Reading a Tryptophan-Marked Surface: Mutations in a Designed Minibinder

A tryptophan in a loop near the end of the target's chain is the most distinctive feature of this site: a broad, flat aromatic side chain that a binder can cover. The target is a proteinase inhibitor I42 chagasin domain-containing protein from Crenobacter, and the sequence used may be one domain of it. Chagasin-like proteins are known as inhibitors of cysteine proteases. The binder is a 76-residue minibinder made of helices. All structures and all effects on binding described here are computed from models, and none has been tested at the bench.

Target: MDIWKPGSLLLLASILAGCASAPPRQEAGAQRTPGAGVVLSEADNGLAVSLAPSQALLVELPAQPSTGYGWSWRMRGSALLEADGEPVFLPEKPGLAGGRGLEQWTLRARTRGQGVLVFEYRRPWEGGVPLRELSFPVRVD
Starting binder: SVAEQPEEIEGMSAEEKVEDLRRAIREMERELERARAEGSEESRREEERLEDSLRGLRAALRHFERYLRFLQRLAQ

A model of the two together, with the target as the first chain:
């Protein structure tokens, strides 16, 4: 059972029905290039990403900051990316405090090479095994 | 008496957590200052331990301060 990002999968299904000109390249795998930023979600875990130098990578991950849990990231292998500012929290239900939402990170490609982008979900004062871990192979060409 | 699960903040608001963290940091900073003033080999190991603990507390403070700012914007 292939689980693409649900919104992306719906778009791909629509493409096959209507415009034969729509290429399947808009599927995830996030093989996106200039002009448009690349957006990753939890559903994209494990998918490879290709970036051009200076290209932005947006990562949106489920979070509930009232619990004390937050996402952090690092590169395994070559250090290719830098954070562009602090993460932002986007609530799922506007106006509802303490609820779930998306923690959004903006990263930017700085160095050509290959590496693995790792995100971990934990309370920042606790060590040990993270509650969740995501990995995205990254190539900057 | 630690809420190890993440679902609810029982009996503690974000404001209360921020205040508690600030207090704990201030106390630990004083302890670090005393250890630095002593300057012994034993106190240098204590300094390292305190610096690691402060790093954790400051990370927690940043997290809850960010969350508190988010809550304050919702109330506006």
């Amino acid at each position: 059972m292939d689980i693409w990002k649900p919104g992306s999968l719906l778009l791909l299904a629509s493409i096959l029905a209507g415009c034969a000109s729509a290429p399947p390249r808009q599927e995830a795998g996030a093989q996106r290039t200039p002009g448009a930023g690349v957006v990753l979600s939890e559903a994209d875990n494990g998918l490879a990403v290709s970036l051009a130098p200076s290209q932005a990578l947006l990562v949106e991950l489920p979070a509930q900051p009232s619990t004390g849990y937050g996402w952090s990231w690092r590169m395994r292998g070559s250090a290719l990316l830098e954070a562009d500012g602090e993460p932002v929290f986007l609530p799922e239900k506007p106006g509802l405090a303490g609820g779930r939402g998306l923690e959004q990170w903006t990263l930017r490609a700085r160095t050509r090479g290959q590496g693995v982008l790792v995100f971990e979900y934990r309370r920042p004062w606790e060590g040990g095994v993270p509650l969740r871990e995501l990995s995205f192979p990254v190539r900057v060409d | 008496s630690v809420a190890e699960q993440p679902e609810e903040i029982e009996g503690m608001s974000a404001e209360e957590k921020v205040e508690d963290l600030r207090r704990a940091i201030r106390e630990m900073e004083r302890e670090l200052e005393r250890a630095r003033a002593e300057g012994s080999e034993e106190s240098r190991r204590e300094e390292e331990r305190l610096e690691d603990s402060l790093r954790g507390l400051r990370a927690a403070l940043r997290h809850f301060e960010r969350y508190l700012r988010f809550l304050q914007r919702l109330a506006q």

The tryptophan is the target's Trp125. Around it lie the target's Pro65, Ser66, Gly68, Tyr69 and Pro124, with Phe89 and Pro91 on nearby strands, Ala97 and Gly98 in a loop, and an acidic residue, Glu86. Most of the starting binder's contacts come from its helix 3. Each mutant below is compared with the parent, meaning the best design so far.

Problem: Phe70 sits in the binder's helix 3. What happens with p.Phe70Ile, which swaps an aromatic ring for a smaller, branched side chain?

Solution: The mutant is expected to be a weaker binder, and the parent stays. In the parent, Phe70 lies against the target's Phe89 and Pro91. The model finds no reliable placement for the mutant, so its new contacts are unknown. Losing the flat ring is a likely reason.

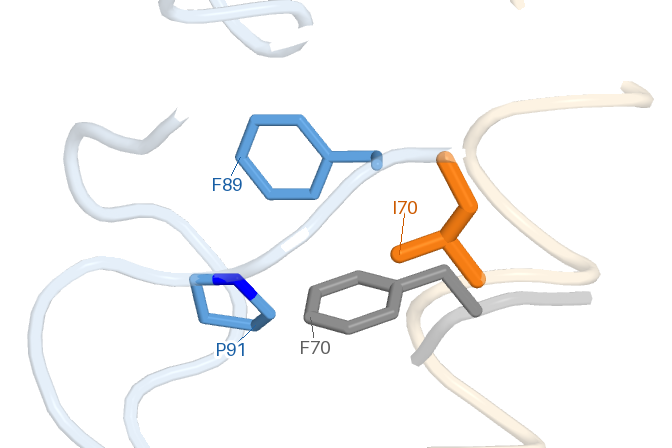
Close-up of p.Phe70Ile, with the old side chain in gray, the new one in orange and the target's Phe89 and Pro91 in blue. These views use one predicted model apiece and draw its polar contacts as dashes; only those that persist from model to model count as bonds in the text.

Problem: Three mutations in helix 3 arrive together: p.Ala59Ile, p.Arg66Gly and p.Phe70Gly. One side chain grows and two all but vanish. What is the net effect?

Solution: Predicted affinity falls sharply, so the parent is kept. Before the change, Ala59 touches the target's Pro124, Arg66 forms a salt bridge with Glu86 and covers Pro87, and Phe70 meets Phe89 and Pro91. No dependable pose exists for the mutant. Glycine can supply neither the charge nor the ring, which may explain the drop, but the three mutations cannot be separated.

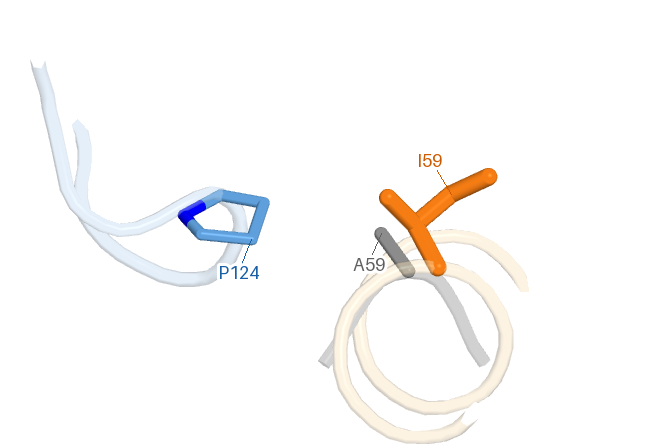
Close-up of p.Ala59Ile, laid onto the earlier design's pose, with the target's Pro124.

Problem: His63 is also in helix 3. Does p.His63Arg, a longer and charged replacement, suit the site?

Solution: It scores far below the parent in the predictions and is not carried forward. His63 hydrogen-bonds to the backbone of the target's Pro65 and rests on Pro65, Gly68 and Tyr69. The mutant's own contacts cannot be read with confidence. Arginine is flexible and lacks the compact ring of histidine, which probably costs some of that packing.

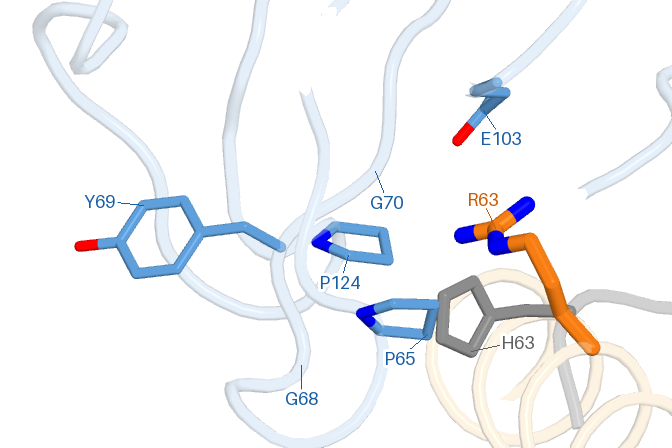
Close-up of p.His63Arg, with the target's Pro65, Gly68, Tyr69 and Pro124 among the residues drawn.

Problem: Next to it is Phe64. How much does this side chain matter if p.Phe64Ala trims it to a methyl group?

Solution: A great deal, according to the model: the mutant is expected to reduce affinity strongly, and the parent remains. Phe64 packs against the target's Gly68 and Trp125. The mutant has no trustworthy pose, but alanine is too small to cover the same surface, and that loss of size is the likely cause.

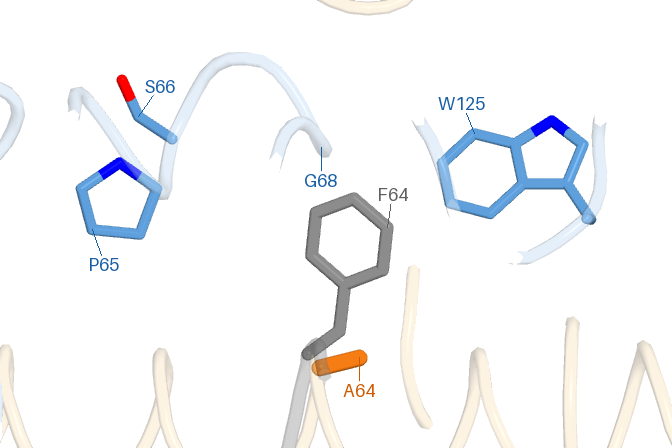
Close-up of p.Phe64Ala, laid onto the earlier design's pose, with the target's Pro65, Ser66, Gly68 and Trp125.

Problem: Glu4 lies in helix 1, near the start of the binder. What does p.Glu4Leu do, replacing an acid with a greasy side chain?

Solution: Predicted affinity falls, and the parent is retained. The contacts do not explain why: Glu4 has no steady contact with the target, and the mutant's placement is uncertain.

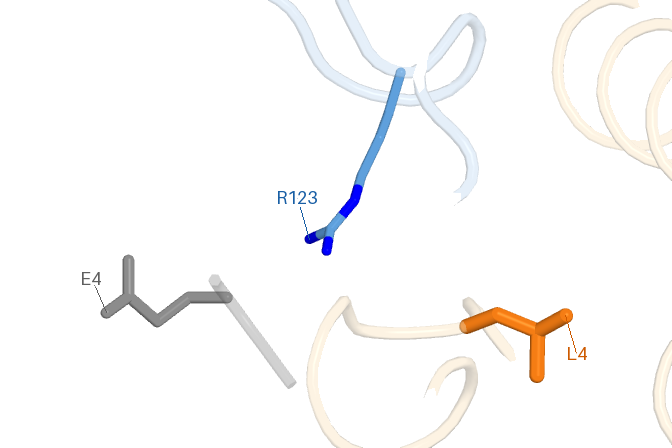
Close-up of p.Glu4Leu, laid onto the earlier design's pose, with the target's Arg123.

Problem: Position 64 comes up again, this time with p.Phe64Trp, a larger aromatic side chain. Is there room for it?

Solution: The mutant is expected to be a stronger binder and becomes the parent. Phenylalanine touches the target's Gly68 and Trp125; tryptophan keeps both and adds Ser66. The wider ring system probably covers more surface, though the whole pose also shifts.

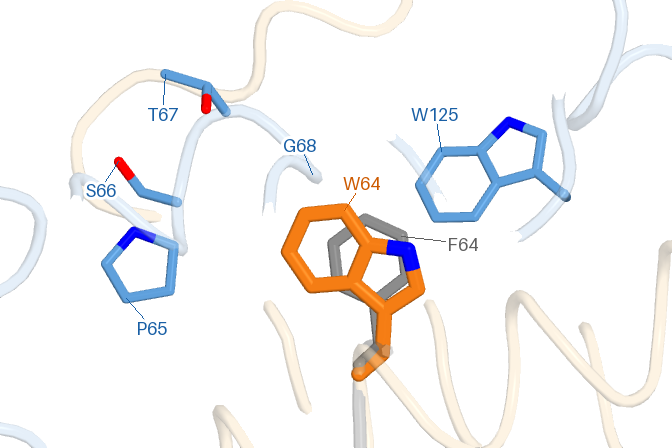
Close-up of p.Phe64Trp, with the old binder laid onto the new pose and the target's Ser66, Gly68 and Trp125 among the residues drawn.

Problem: Now p.Gln5Phe in helix 1 joins p.Tyr67His and p.Phe70Trp in helix 3. Two mutations add aromatic bulk and one reduces it. Where does the balance fall?

Solution: This mutant scores far below the parent in the predictions, so the parent does not change. Gln5 has no steady contact to lose. Tyr67 packs on the target's Pro65 and Ser66 and hydrogen-bonds to the backbone of Gly98, while Phe70 now rests on Phe89. With no reliable mutant pose, the blame cannot be assigned; the loss of tyrosine's larger side chain is one possibility.

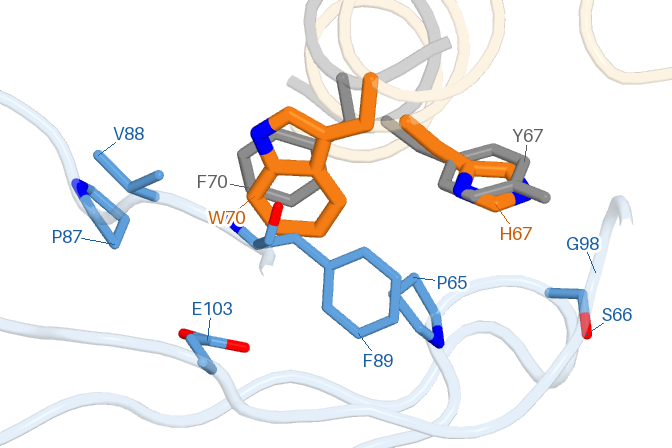
Close-up of p.Phe70Trp and p.Tyr67His, with the target's Pro65, Ser66, Phe89 and Gly98 among the residues drawn.

Problem: Another trio falls within helix 3: p.Ser53Ala, p.Leu57Met and p.His63Glu. Can the site accept a negative charge at position 63 alongside two mild substitutions?

Solution: Predicted affinity drops by a large margin, and the parent stays in place. Ser53 and Leu57 make no steady contact. His63 hydrogen-bonds to the backbone of the target's Pro65 and packs on Pro65, Gly68, Tyr69, Pro124 and Trp125. The mutant's pose is unclear. Glutamate has no ring to offer this surface, as was true of arginine, but the trio was tested only as a set.

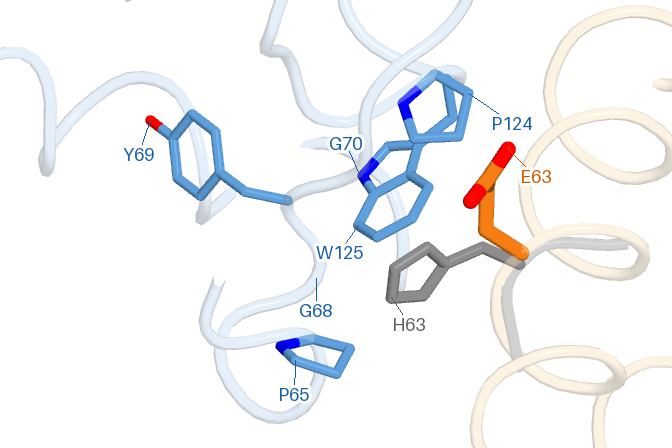
Close-up of p.His63Glu, laid onto the earlier design's pose, with the target's Pro65, Gly68, Tyr69, Pro124 and Trp125 among the residues drawn.

Problem: What does p.Phe70Trp do on its own, without the companions it had before?

Solution: It is expected to enhance affinity, and this mutant is the new parent. Phenylalanine packs on the target's Phe89 alone; tryptophan reaches Pro65, Pro87, Val88, Phe89 and Glu103, and hydrogen-bonds to the backbone of Pro87. The larger, partly polar ring system plausibly accounts for the gain, even though the pose shifts and the binder's Leu71 loses its contact with Ala97. The result also implies that the earlier trio failed because of its other mutations or their combination, not p.Phe70Trp by itself.

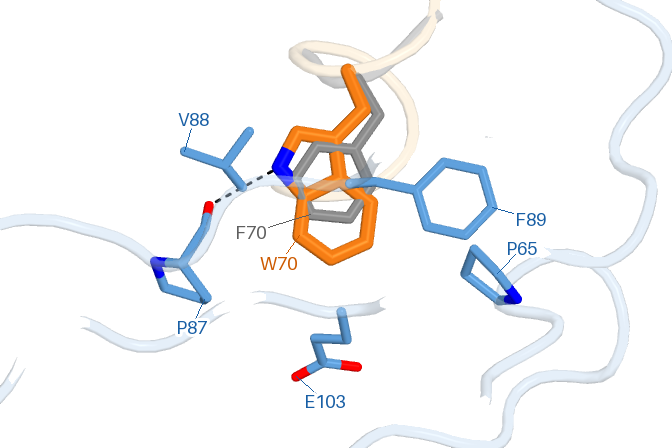
Close-up of p.Phe70Trp, with the target's Pro65, Pro87, Val88, Phe89 and Glu103.

Problem: Proline often disturbs helices. What follows from p.Glu41Pro, close to the start of helix 3?

Solution: Predicted affinity is essentially unchanged, and the parent is kept. Neither residue has a steady contact with the target. Proline is usually tolerated in the first turn of a helix, which may be why no harm appears.

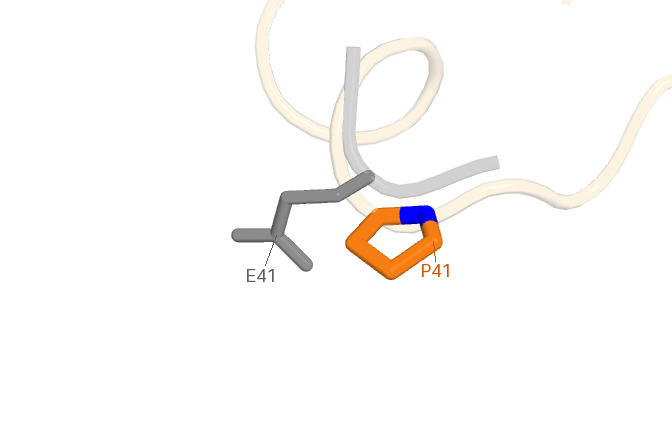
Close-up of p.Glu41Pro, with no target residue near enough to be drawn.

Problem: Gly56 has no side chain. Does p.Gly56Gln, which adds a long polar one in helix 3, help?

Solution: The mutant scores level with the parent, which therefore stands. Glycine only grazes the target's Trp125, and glutamine does little more. The pose shifts, and the binder's Ala59 and His63 gain contacts with Trp125 and Pro124, yet the prediction does not improve. The contacts alone do not say why.

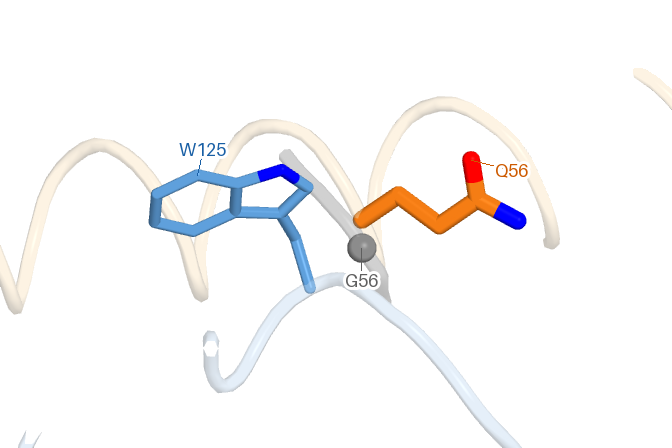
Close-up of p.Gly56Gln, with the target's Trp125.

Problem: The same p.Gly56Gln returns with two helix 1 mutations, p.Gln5Phe and p.Pro6Met. Does the combination behave differently?

Solution: This triple mutant is expected to be a stronger binder and takes over as the parent. Gln5 and Pro6 had only grazed the loop around the target's Ala97 and Gly98. Phe5 has no steady contact, but Met6 and Gln56 both pack on Trp125, and His63 gains Pro124. Methionine's flexible, greasy side chain suits an aromatic surface, a plausible contribution. Since p.Gly56Gln alone changes nothing, the gain needs one or both helix 1 mutations, perhaps acting together with it.

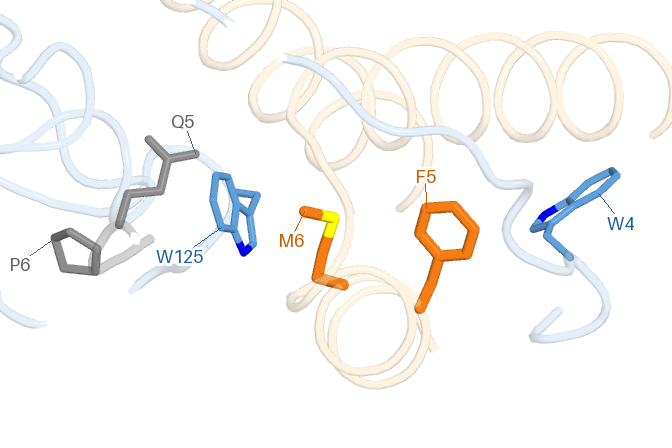
Close-up of p.Pro6Met and p.Gln5Phe, with the old binder laid onto the new pose and the target's Trp4 and Trp125.

Problem: Consider p.Glu15Asp in helix 2 with p.Arg73His and p.Leu74Ala near the end of helix 3. Does trimming the leucine matter?

Solution: Predicted affinity barely moves, so the parent carries on. Residues 15 and 73 make no steady contact before or after. Leu74 packs on the target's Pro91, while alanine only brushes it, as expected from its smaller size. The binder's Arg69 also loses a salt bridge with Glu86 as the pose shifts. Why these losses cost nothing overall is not clear from the contacts.

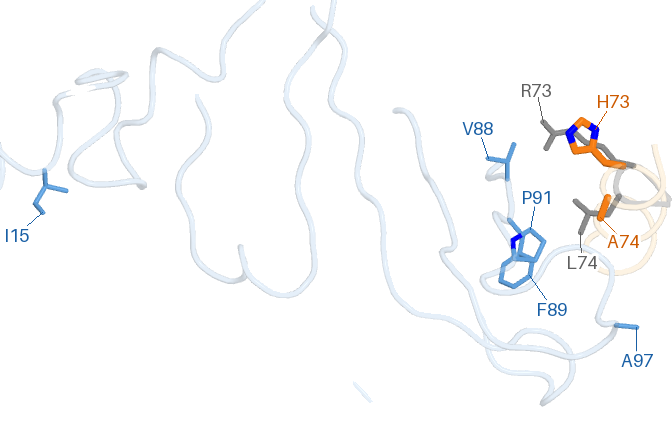
Close-up of p.Leu74Ala and p.Arg73His, with the target's Val88, Phe89, Pro91 and Ala97 among the residues drawn.

Problem: Arg23 lies in helix 2. Does p.Arg23Tyr, trading a charge for an aromatic ring, make a difference?

Solution: No real change is predicted, and the parent holds its place. Neither side chain has a steady contact with the target, so a neutral result is reasonable, although the pose shifts.

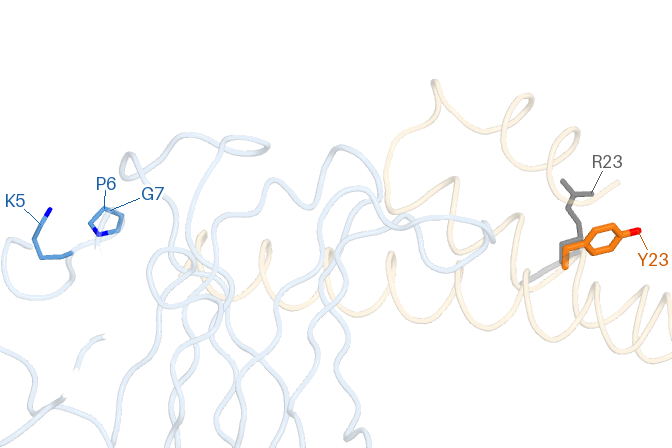
Close-up of p.Arg23Tyr, with the target's Lys5, Pro6 and Gly7.

Problem: Three more mutations are made together: p.Phe5Met in helix 1, p.Ser13Asp in the following loop and p.Glu16Phe in helix 2. What should we expect?

Solution: The mutant is expected to reduce affinity and is set aside. None of the three positions has a steady contact before or after, although the pose shifts. The contacts give no explanation, and no single mutation can be blamed.

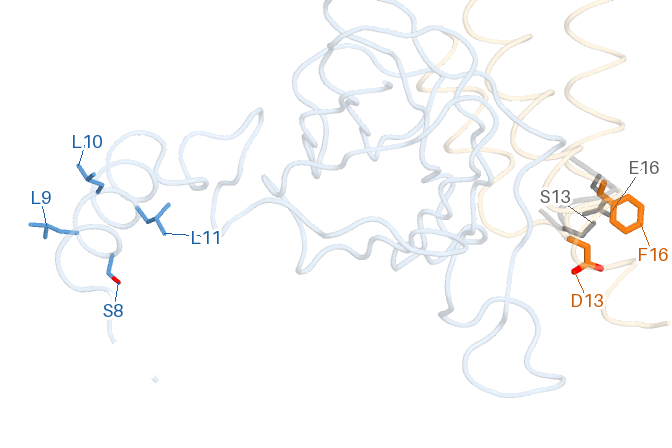
Close-up of p.Ser13Asp and p.Glu16Phe, with the target's Ser8, Leu9, Leu10 and Leu11.

Problem: How does p.Phe5Leu fare when combined with p.Glu8Lys in helix 1 and p.Ala24Val in helix 2?

Solution: It scores about the same as the parent, which is retained. Phe5 and Ala24 have no steady contacts, and neither do their replacements. Glu8 merely grazes the target's Pro6, and Lys8 loses even that. With so little contact at stake, a flat result is unsurprising.

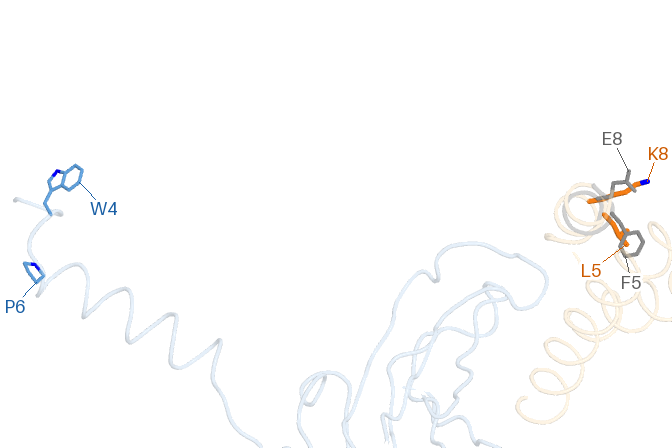
Close-up of p.Phe5Leu and p.Glu8Lys, with the target's Trp4 and Pro6.

Problem: Finally, Glu4 is changed again, now by p.Glu4Asn, which removes the charge but keeps a polar side chain. Is the effect the same as with leucine?

Solution: Not here: predicted affinity stays about where it was, and the parent remains. Neither glutamate nor asparagine makes a steady contact. Leucine was tested in an earlier parent, so the two results are not strictly comparable, but asparagine's polarity may make it the gentler substitution.

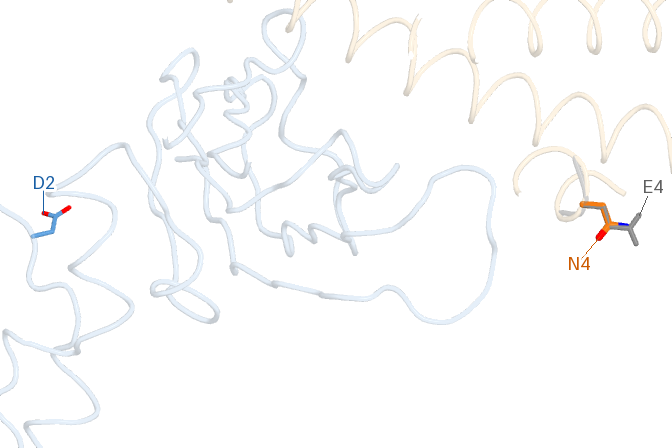
Close-up of p.Glu4Asn, with the target's Asp2.

The best design overall is the parent that carries p.Gln5Phe, p.Pro6Met, p.Gly56Gln, p.Phe64Trp and p.Phe70Trp. Its predicted affinity is far above that of the starting binder.

Final binder: SVAEFMEEIEGMSAEEKVEDLRRAIREMERELERARAEGSEESRREEERLEDSLRQLRAALRHWERYLRWLQRLAQ

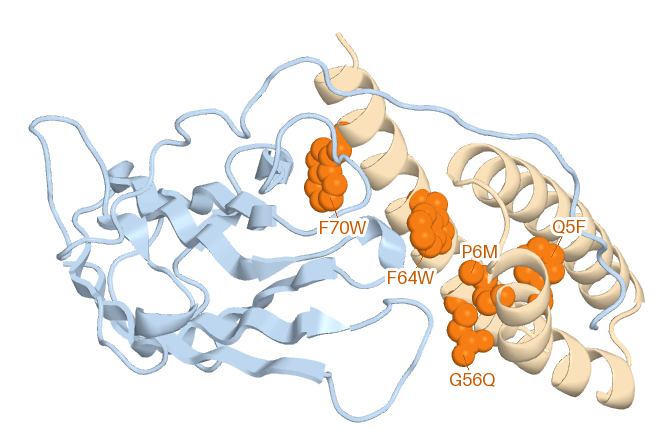
The whole final complex, with the target in pale blue, the binder in pale orange and the side chains that differ from the start as orange spheres.

What does this target want from a binder? The predictions favor one helix that lays large aromatic side chains across the surface. Positions 64 and 70 carry the clearest lessons: tryptophan is favored over phenylalanine at both, while alanine at 64 and isoleucine at 70 are predicted to weaken binding. Position 63 favors histidine, which packs beside the target's Pro65 and Tyr69; arginine is strongly disfavored, and glutamate did badly within a set. Tyrosine at 67 and arginine at 66, facing the target's Glu86, look worth keeping, but they were changed only in company. The target's Trp125 seems to welcome extra cover from Met6 and Gln56, though their separate shares are unresolved.

The predictions advise against shrinking the central aromatic residues or placing flexible charged side chains at position 63. Leu74 seems more forgiving. Positions without steady contact often tolerate change, but not always, so even there each mutation deserves its own check.